The target is an RHS repeat protein from Serratia rubidaea.

Target sequence: MIDENGAQWRMAYDVRGNLLSQRDPTGVTRRYRYDATGLPEEYLGADGERQTLEYDRYGFPRRVTSNQSGTLQLRFDVRGNLRLKTDALGQQTRYEYDAKDRLTAQLSATGAQVAIDYDREDQPL

Starting nanobody, numbered sequentially along the chain: QVKLQESGGGLVQPGGSLRLSCASSVPISNINKMGWYRQAPGKQRELVAGILLGGNTFYADSVKGRFTISRDDAKNTVFLQMNSLTTEDTAVYYCNAKSWWLSEEYEYWGQGTQVTVSS

Folding the sequences together gives this model.
Amino acid sequence: MIDENGAQWRMAYDVRGNLLSQRDPTGVTRRYRYDATGLPEEYLGADGERQTLEYDRYGFPRRVTSNQSGTLQLRFDVRGNLRLKTDALGQQTRYEYDAKDRLTAQLSATGAQVAIDYDREDQPL
Amino acid sequence: QVKLQESGGGLVQPGGSLRLSCASSVPISNINKMGWYRQAPGKQRELVAGILLGGNTFYADSVKGRFTISRDDAKNTVFLQMNSLTTEDTAVYYCNAKSWWLSEEYEYWGQGTQVTVSS
């Protein structure tokens, strides 16, 4: 495949249409493996990077483990909104949403808080 | 790159029904959450209905009991059945998809389809 800049890409897909591998114009290859439901469960990057993924019962990632950056843990609510992220150091970030599923607050483990307010036309103040 | 294409909008009388479709360019089994939002002129975009890959569904209070979201993985399509329509349902309806790919969240929107409920 050749993109809009003339660079050559090469992709392979399984019979369900899932991307199995991608080779960029520099020759770097990335590979993907999927569970029975079609969710990615393993990623192999160019520089020996390996990620494995586990999902909650709603199909959202609950844990991503990287051999290079450690384990990321995620918790989603019943509407699929991210509520808690725990990084590889155990530091947690919490997220709050309004009834329209818009992010309204982000609170880090250090106490830093980002609050977002929206006007009637969904414009941040 | 995920492309979403809505269809099924139009003009309908109060009490009528419409069925919206959202076709995906990729398998919807790769998409963690799909849903419908709507925006009327001068109003905020609001959630209408959502469906998770695991099958769980949820609805805005204003449409509960009247609207039903569903998915057909073989057709890569999500549907919104809208019954007992009122003029308050007049809006542009947008299909939305959220996908967590590896450790990153991606969000996609369709172009929208107009629904007009007029007596």
């Amino acid at each position: 495949m050749i993109d809009e800049n003339g660079a050559q890409w090469r992709m392979a897909y399984d019979v369900r249409g899932n991307l199995l591998s991608q080779r960029d114009p520099t020759g770097v290859t990335r590979r993907y493996r999927y569970d029975a439901t079609g969710l990615p469960e393993e990623y192999l990057g160019a520089d020996g990077e390996r990620q494995t993924l586990e999902y909650d019962r709603y199909g959202f990632p609950r844990r991503v483990t990287s051999n290079q950056s450690g384990t990321l843990q995620l918790r989603f609510d019943v509407r699929g909104n991210l509520r808690l992220k725990t990084d590889a150091l155990g530091q947690q970030t919490r997220y709050e949403y309004d009834a329209k599923d818009r992010l309204t607050a982000q609170l880090s483990a250090t106490g830093a808080q980002v609050a977002i307010d929206y006007d009637r036309e969904d414009q941040p103040l | 790159q995920v492309k979403l294409q809505e269809s099924g909008g139009g003009l309908v009388q109060p009490g009528g029904s419409l069925r919206l479709s959202c076709a995906s360019s990729v398998p919807i089994s790769n998409i963690n959450k799909m849903g419908w939002y709507r925006q009327a002129p001068g109003k905020q975009r609001e959630l209408v209905a959502g469906i998770l890959l695991g099958g769980n569904t949820f609805y805005a209070d204003s449409v509960k009991g009247r609207f039903t979201i569903s998915r057909d993985d073989a057709k890569n399509t999500v549907f919104l059945q809208m019954n007992s329509l009122t003029t308050e349902d007049t809006a542009v309806y947008y299909c939305n998809a959220k996908s967590w790919w590896l450790s990153e969240e991606y969000e996609y929107w369709g172009q929208g389809t107009q629904v007009t409920v007029s007596s």

All structures and binding effects here were computed rather than measured, and may be mistaken.

The first variant combined K33→Q in the binder's CDR1 with F58→D in CDR2. K33 had touched target F60 and R79, hydrogen-bonded to N81 and the R79 backbone, and formed a salt bridge with D101, while F58 had rested on R79. Predicted affinity fell sharply. No reliable pose emerged, but losing the positive charge and the aromatic ring together probably undermined this patch.

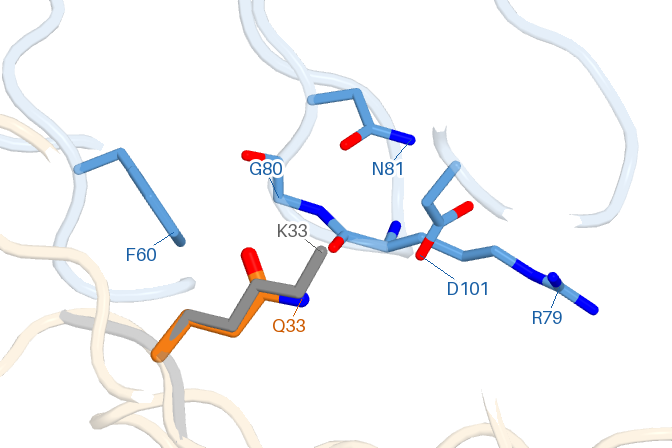
K33→Q overlaid on the earlier pose near target F60, R79 and D101, with the old side chain gray, the new one orange and target residues blue. The close-ups each come from a single predicted structure, whose polar contacts are dashed; the description keeps to bonds found in a majority of the models.

N30→L in CDR1 was paired with L53→Q in CDR2. N30 had hydrogen-bonded to target N18 and the G38 backbone, and binder L53 had lain against target L39 and G59. This variant scored below the starting design. Both new side chains only grazed the target, and binder G54 lost its backbone hydrogen bond. Leucine's side chain cannot hydrogen-bond, which may have contributed.

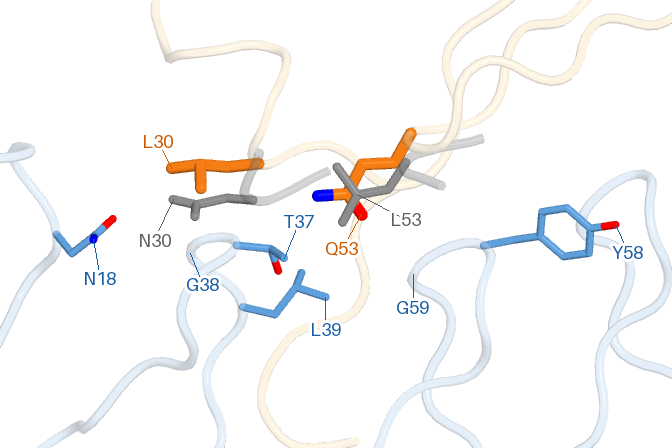
N30→L and L53→Q near target N18, G38, L39 and G59.

Next came N32→F in CDR1 and L52→W in CDR2. N32 had hydrogen-bonded to the target's G59 backbone and touched F60, while L52 had nestled against target Y58, F60 and R79. The pair was predicted to impair binding severely. The binder could not be placed with confidence, perhaps because larger rings crowded the space around F60.

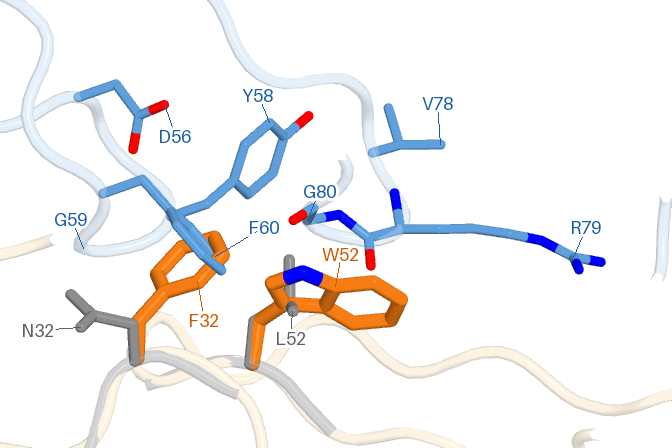
N32→F and L52→W overlaid on the earlier pose near target Y58, G59, F60 and R79.

P27→N and S29→R changed CDR1 residues that had only brushed the target, P27 at R16, G17 and N18, and S29 at R16 and T37 through L39. Predicted affinity was essentially unchanged, and the starting design was retained. N27 remained peripheral, and R29 sat near the like charge of target R16. This rim of the interface appeared tolerant.

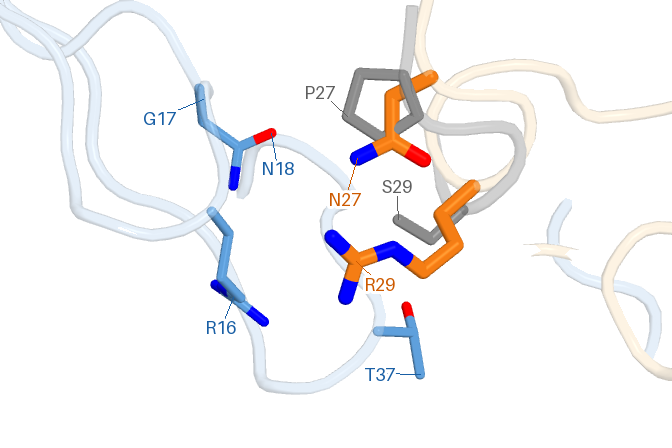
P27→N and S29→R near target R16, G17, N18 and T37.

N30→T and L52→Y replaced the asparagine bonded to target N18 and G38 and the leucine against target Y58, F60 and R79. The variant scored far below the starting design. It gave no dependable pose, although a poor fit for an aromatic ring at position 52 was again plausible.

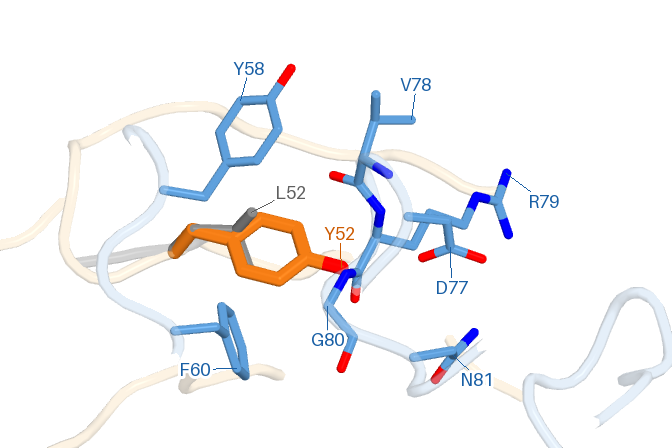
L52→Y overlaid on the earlier pose near target Y58, F60 and R79.

G54→A in CDR2 came with S103→G in CDR3. G54 had shared a backbone hydrogen bond with target Y58, and S103 had skimmed target L72. Predicted affinity rose, making this the best design so far. A54 now pressed against Y58, while G103 lightly met target L53, V64 and L72. The added methyl group may have helped by covering the tyrosine ring, though neither substitution was tested alone. The gain came even though binder K33 lost its salt bridge.

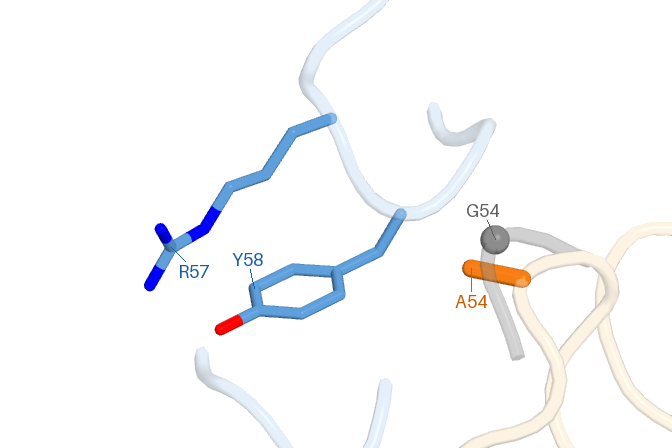
G54→A beside target R57 and Y58.

On that new background, L52→E and F58→P altered the leucine against target Y58, F60 and R79 and the ring resting on R79. A large decrease in predicted affinity followed. E52 reached only F60, P58 made no lasting contact, and binder N56 and W100 lost contact with target Y58 and F60, respectively. A charge among aromatic rings is costly to strip of water, and proline may also have distorted the backbone.

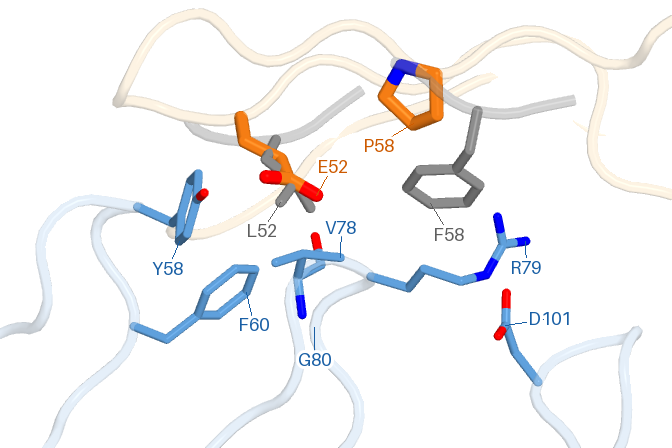
L52→E and F58→P near target Y58, F60 and R79.

N30→S was tried with W100→Y in CDR3. N30 had bonded to target N18 and G38, while W100 had covered a hydrophobic target patch of F60, P61, L74, F76 and L82. The variant scored about level with the best design so far and was not kept. S30 had no stable contact, and Y100 retained F60, P61 and F76. A smaller aromatic ring apparently sufficed, and the N30 hydrogen bonds seemed dispensable, weakening them as an explanation for the earlier N30→L result.

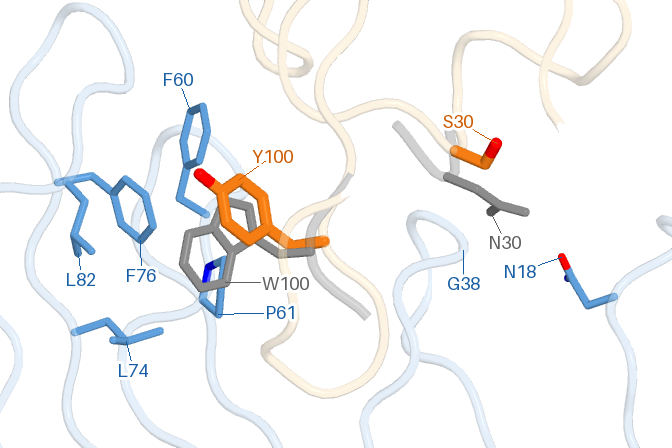
N30→S and W100→Y near target N18, G38, F60, P61 and F76.

K33→R accompanied W101→V in CDR3. K33 had touched target F60 and bonded to the R79 backbone, and W101 had lain across target Y32, Y34 and P40. Predicted affinity decreased steeply. R33 kept the lysine's contacts and added a hydrogen bond to target N81 and a salt bridge with D101, but V101 held no steady contact and binder L102 slipped off target L53. The lost hydrophobic packing probably outweighed the polar gains.

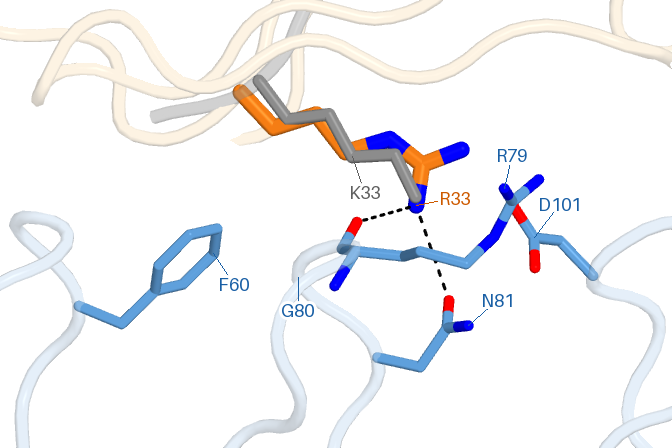
K33→R near target F60, R79, N81 and D101.

K98→I and E105→P changed CDR3 residues that had made no persistent contact with the target. Together they were predicted to improve binding, and both were carried forward. Neither new residue engaged the target, so contacts did not explain the gain. Branched isoleucine and rigid proline might have steadied the loop in its bound shape.

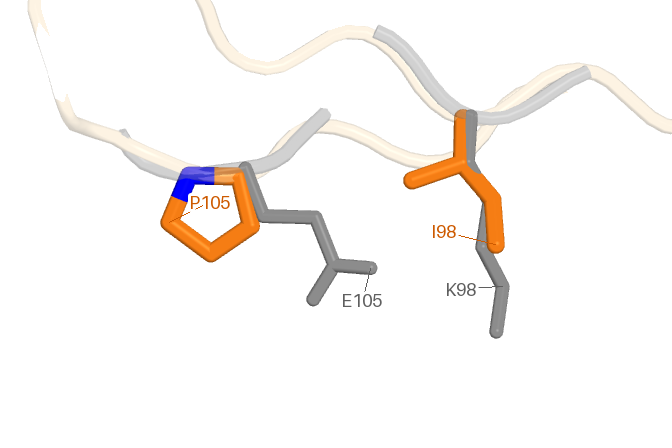
K98→I and E105→P, with no target residue close enough to draw.

N32→D and L52→I were modest changes to the asparagine at target G59 and F60 and the leucine at target Y58, F60 and R79. The variant scored far below the best design so far, and its pose was uncertain. Aspartate lacks the amide that can donate a hydrogen bond to a backbone carbonyl, and isoleucine branches closer to the main chain than leucine. Either difference could have spoiled a close fit.

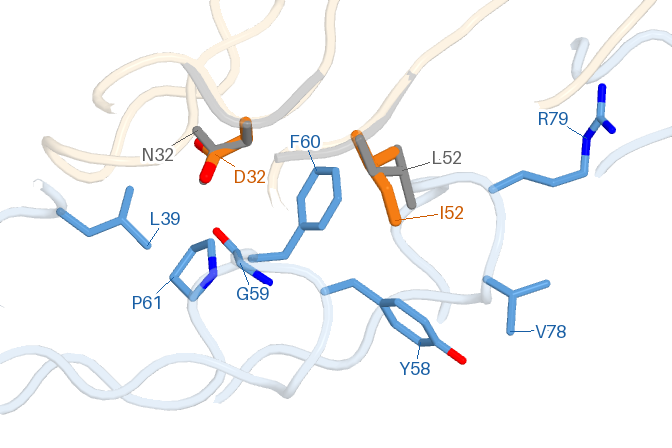
N32→D and L52→I overlaid on the earlier pose near target Y58, G59, F60 and R79.

L52→F was combined with G103→H. L52 had contacted target Y58, F60 and R79, and G103 had lain just within reach of target L53, V64, L72 and L74. Predicted affinity fell a long way. With no trustworthy pose, crowding at either position was only a possible cause.

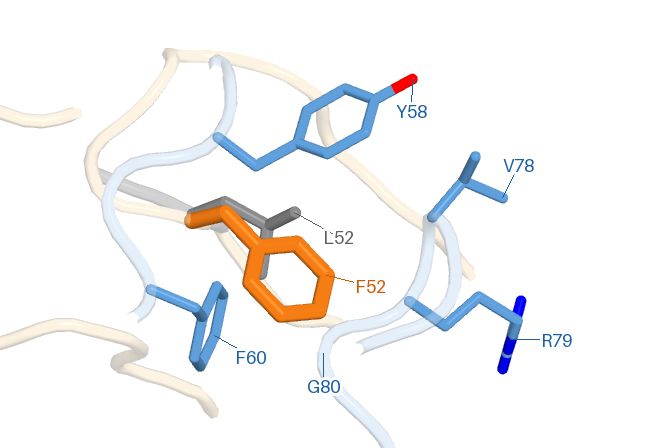
L52→F overlaid on the earlier pose near target Y58, F60 and R79.

The same L52→F was then paired with L102→E in CDR3, where leucine had rested on target Y43 and L53. This too was predicted to impair binding greatly. F52 added target V78 and G80 to the leucine's contacts, and E102 touched target Y32 and Y43, hydrogen-bonding to Y32. However, binder W100 lost target F60. The ring may have disturbed neighbouring packing, or the charge may have suited the hydrophobic strands poorly.

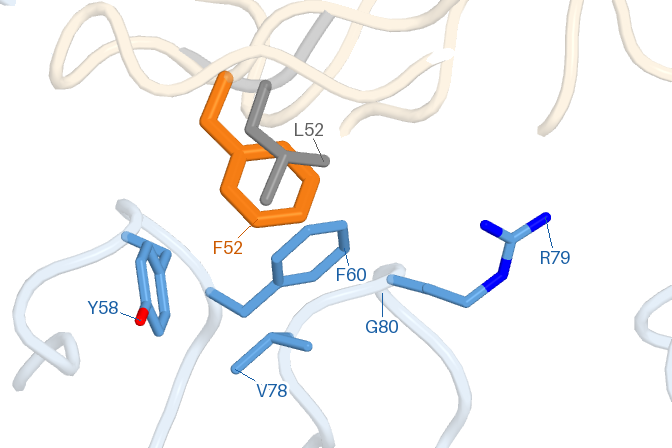
L52→F among target Y58, F60, V78, R79 and G80.

P27→K and N32→D replaced the proline that now sat against target G17 and the asparagine at target G59 and F60. Predicted affinity decreased heavily, and no convincing pose was found. Since position 27 had tolerated an earlier change, suspicion fell on N32→D, although a lysine near target R16 could also have been unfavorable.

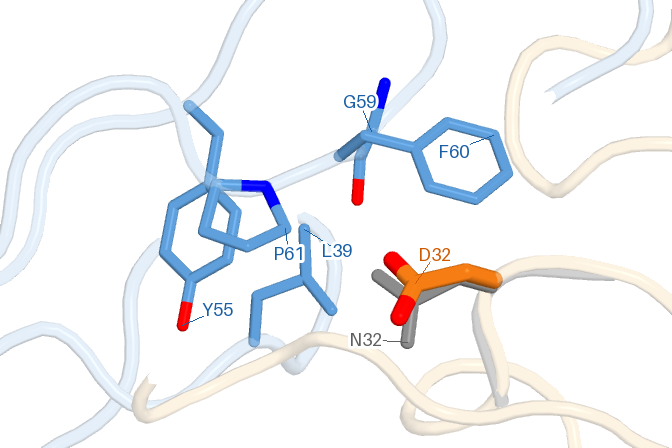
N32→D overlaid on the earlier pose near target G59, F60 and P61.

F58→Y and L102→M modified the ring on target R79 and the leucine on target Y43 and L53. The variant scored below the best design so far. The new tyrosine still met R79, and M102 kept the leucine's partners while also reaching target Y32 and P40. These contacts did not account for the decline, though methionine's flexibility or the added hydroxyl might have carried a cost.

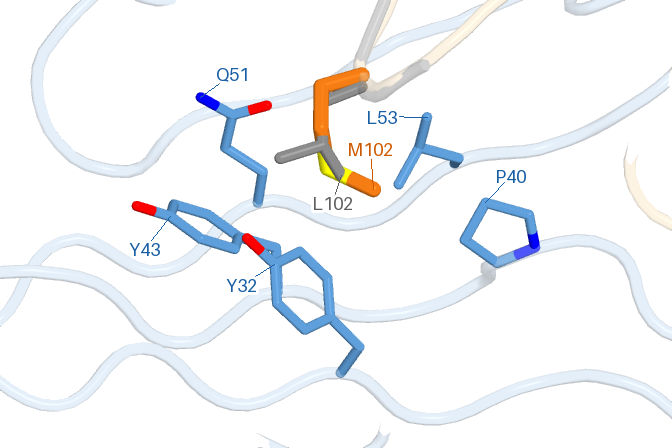
L102→M near target Y32, P40, Y43 and L53.

P27→N and K33→D changed the proline at target G17 and the lysine at target F60 and R79. The result was a steep fall in predicted affinity, without a well-defined pose. P27→N had been tolerated before, so the likelier cause was the charge reversal at position 33, which would put an acid near target D101.

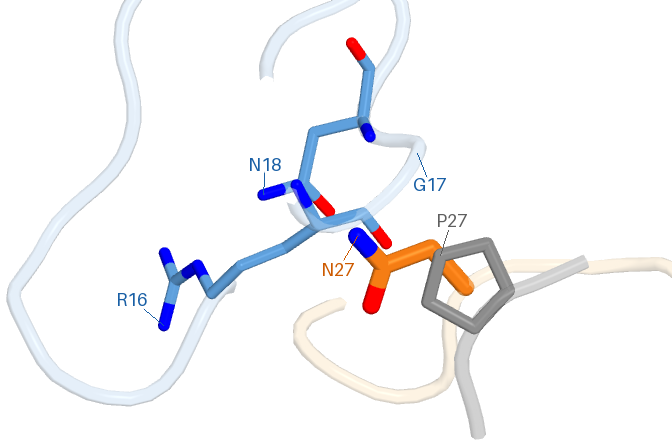
P27→N overlaid on the earlier pose near target R16, G17 and N18.

L53→S in CDR2 was joined by S99→L in CDR3. Binder L53 had leaned on target L39, while S99 had no regular partner on the target. Predicted affinity increased, and both substitutions were kept. S53 only grazed target L39, Y58 and G59, and L99 made no sustained contact. Binder A54 regained the backbone hydrogen bond to target Y58, while L52 lost target R79. Serine may have let CDR2 settle, or leucine may have supported CDR3.

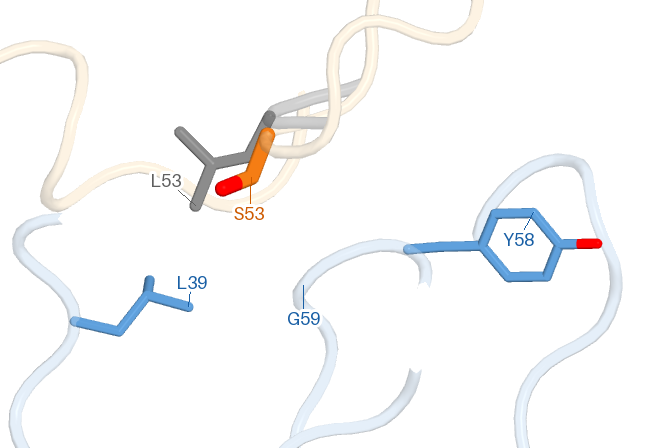
L53→S near target L39, Y58 and G59.

The overall best design carried L53→S, G54→A, K98→I, S99→L, S103→G and E105→P. It scored far above the start, and its interface was predicted with confidence.

Final sequence: QVKLQESGGGLVQPGGSLRLSCASSVPISNINKMGWYRQAPGKQRELVAGILSAGNTFYADSVKGRFTISRDDAKNTVFLQMNSLTTEDTAVYYCNAILWWLGEPYEYWGQGTQVTVSS

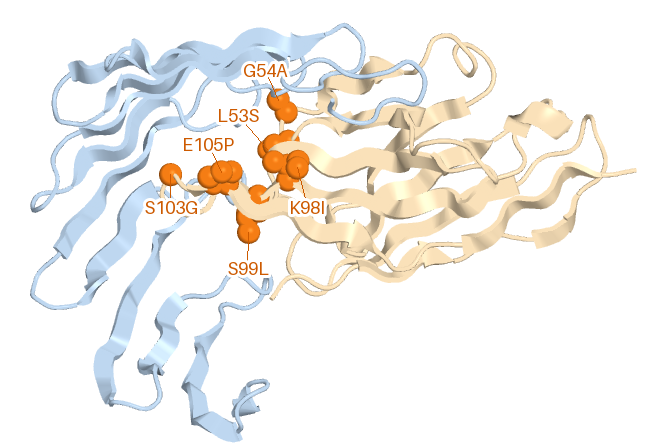
The final complex, with the target pale blue, the binder pale orange and side chains that differ from the start as orange spheres.

Against this target, the predictions favored a close fit around the loop containing Y58, G59 and F60. The binder supplied it with an amide at N32, a leucine at L52, and small residues at S53 and A54, with N56 also against Y58. Nearby, they favored a positive side chain at binder position 33 and phenylalanine at 58, both meeting target R79. CDR3 covered the target's hydrophobic surface with tryptophan or tyrosine at 100, tryptophan at 101 and leucine at 102, and seemed to benefit from changes to flanking residues that made no steady contact.

Because substitutions came in pairs, individual preferences remained inferences. Still, the predictions argued against replacing binder L52 or N32, removing the positive charge at 33, shrinking W101, or placing acidic side chains on the hydrophobic patches.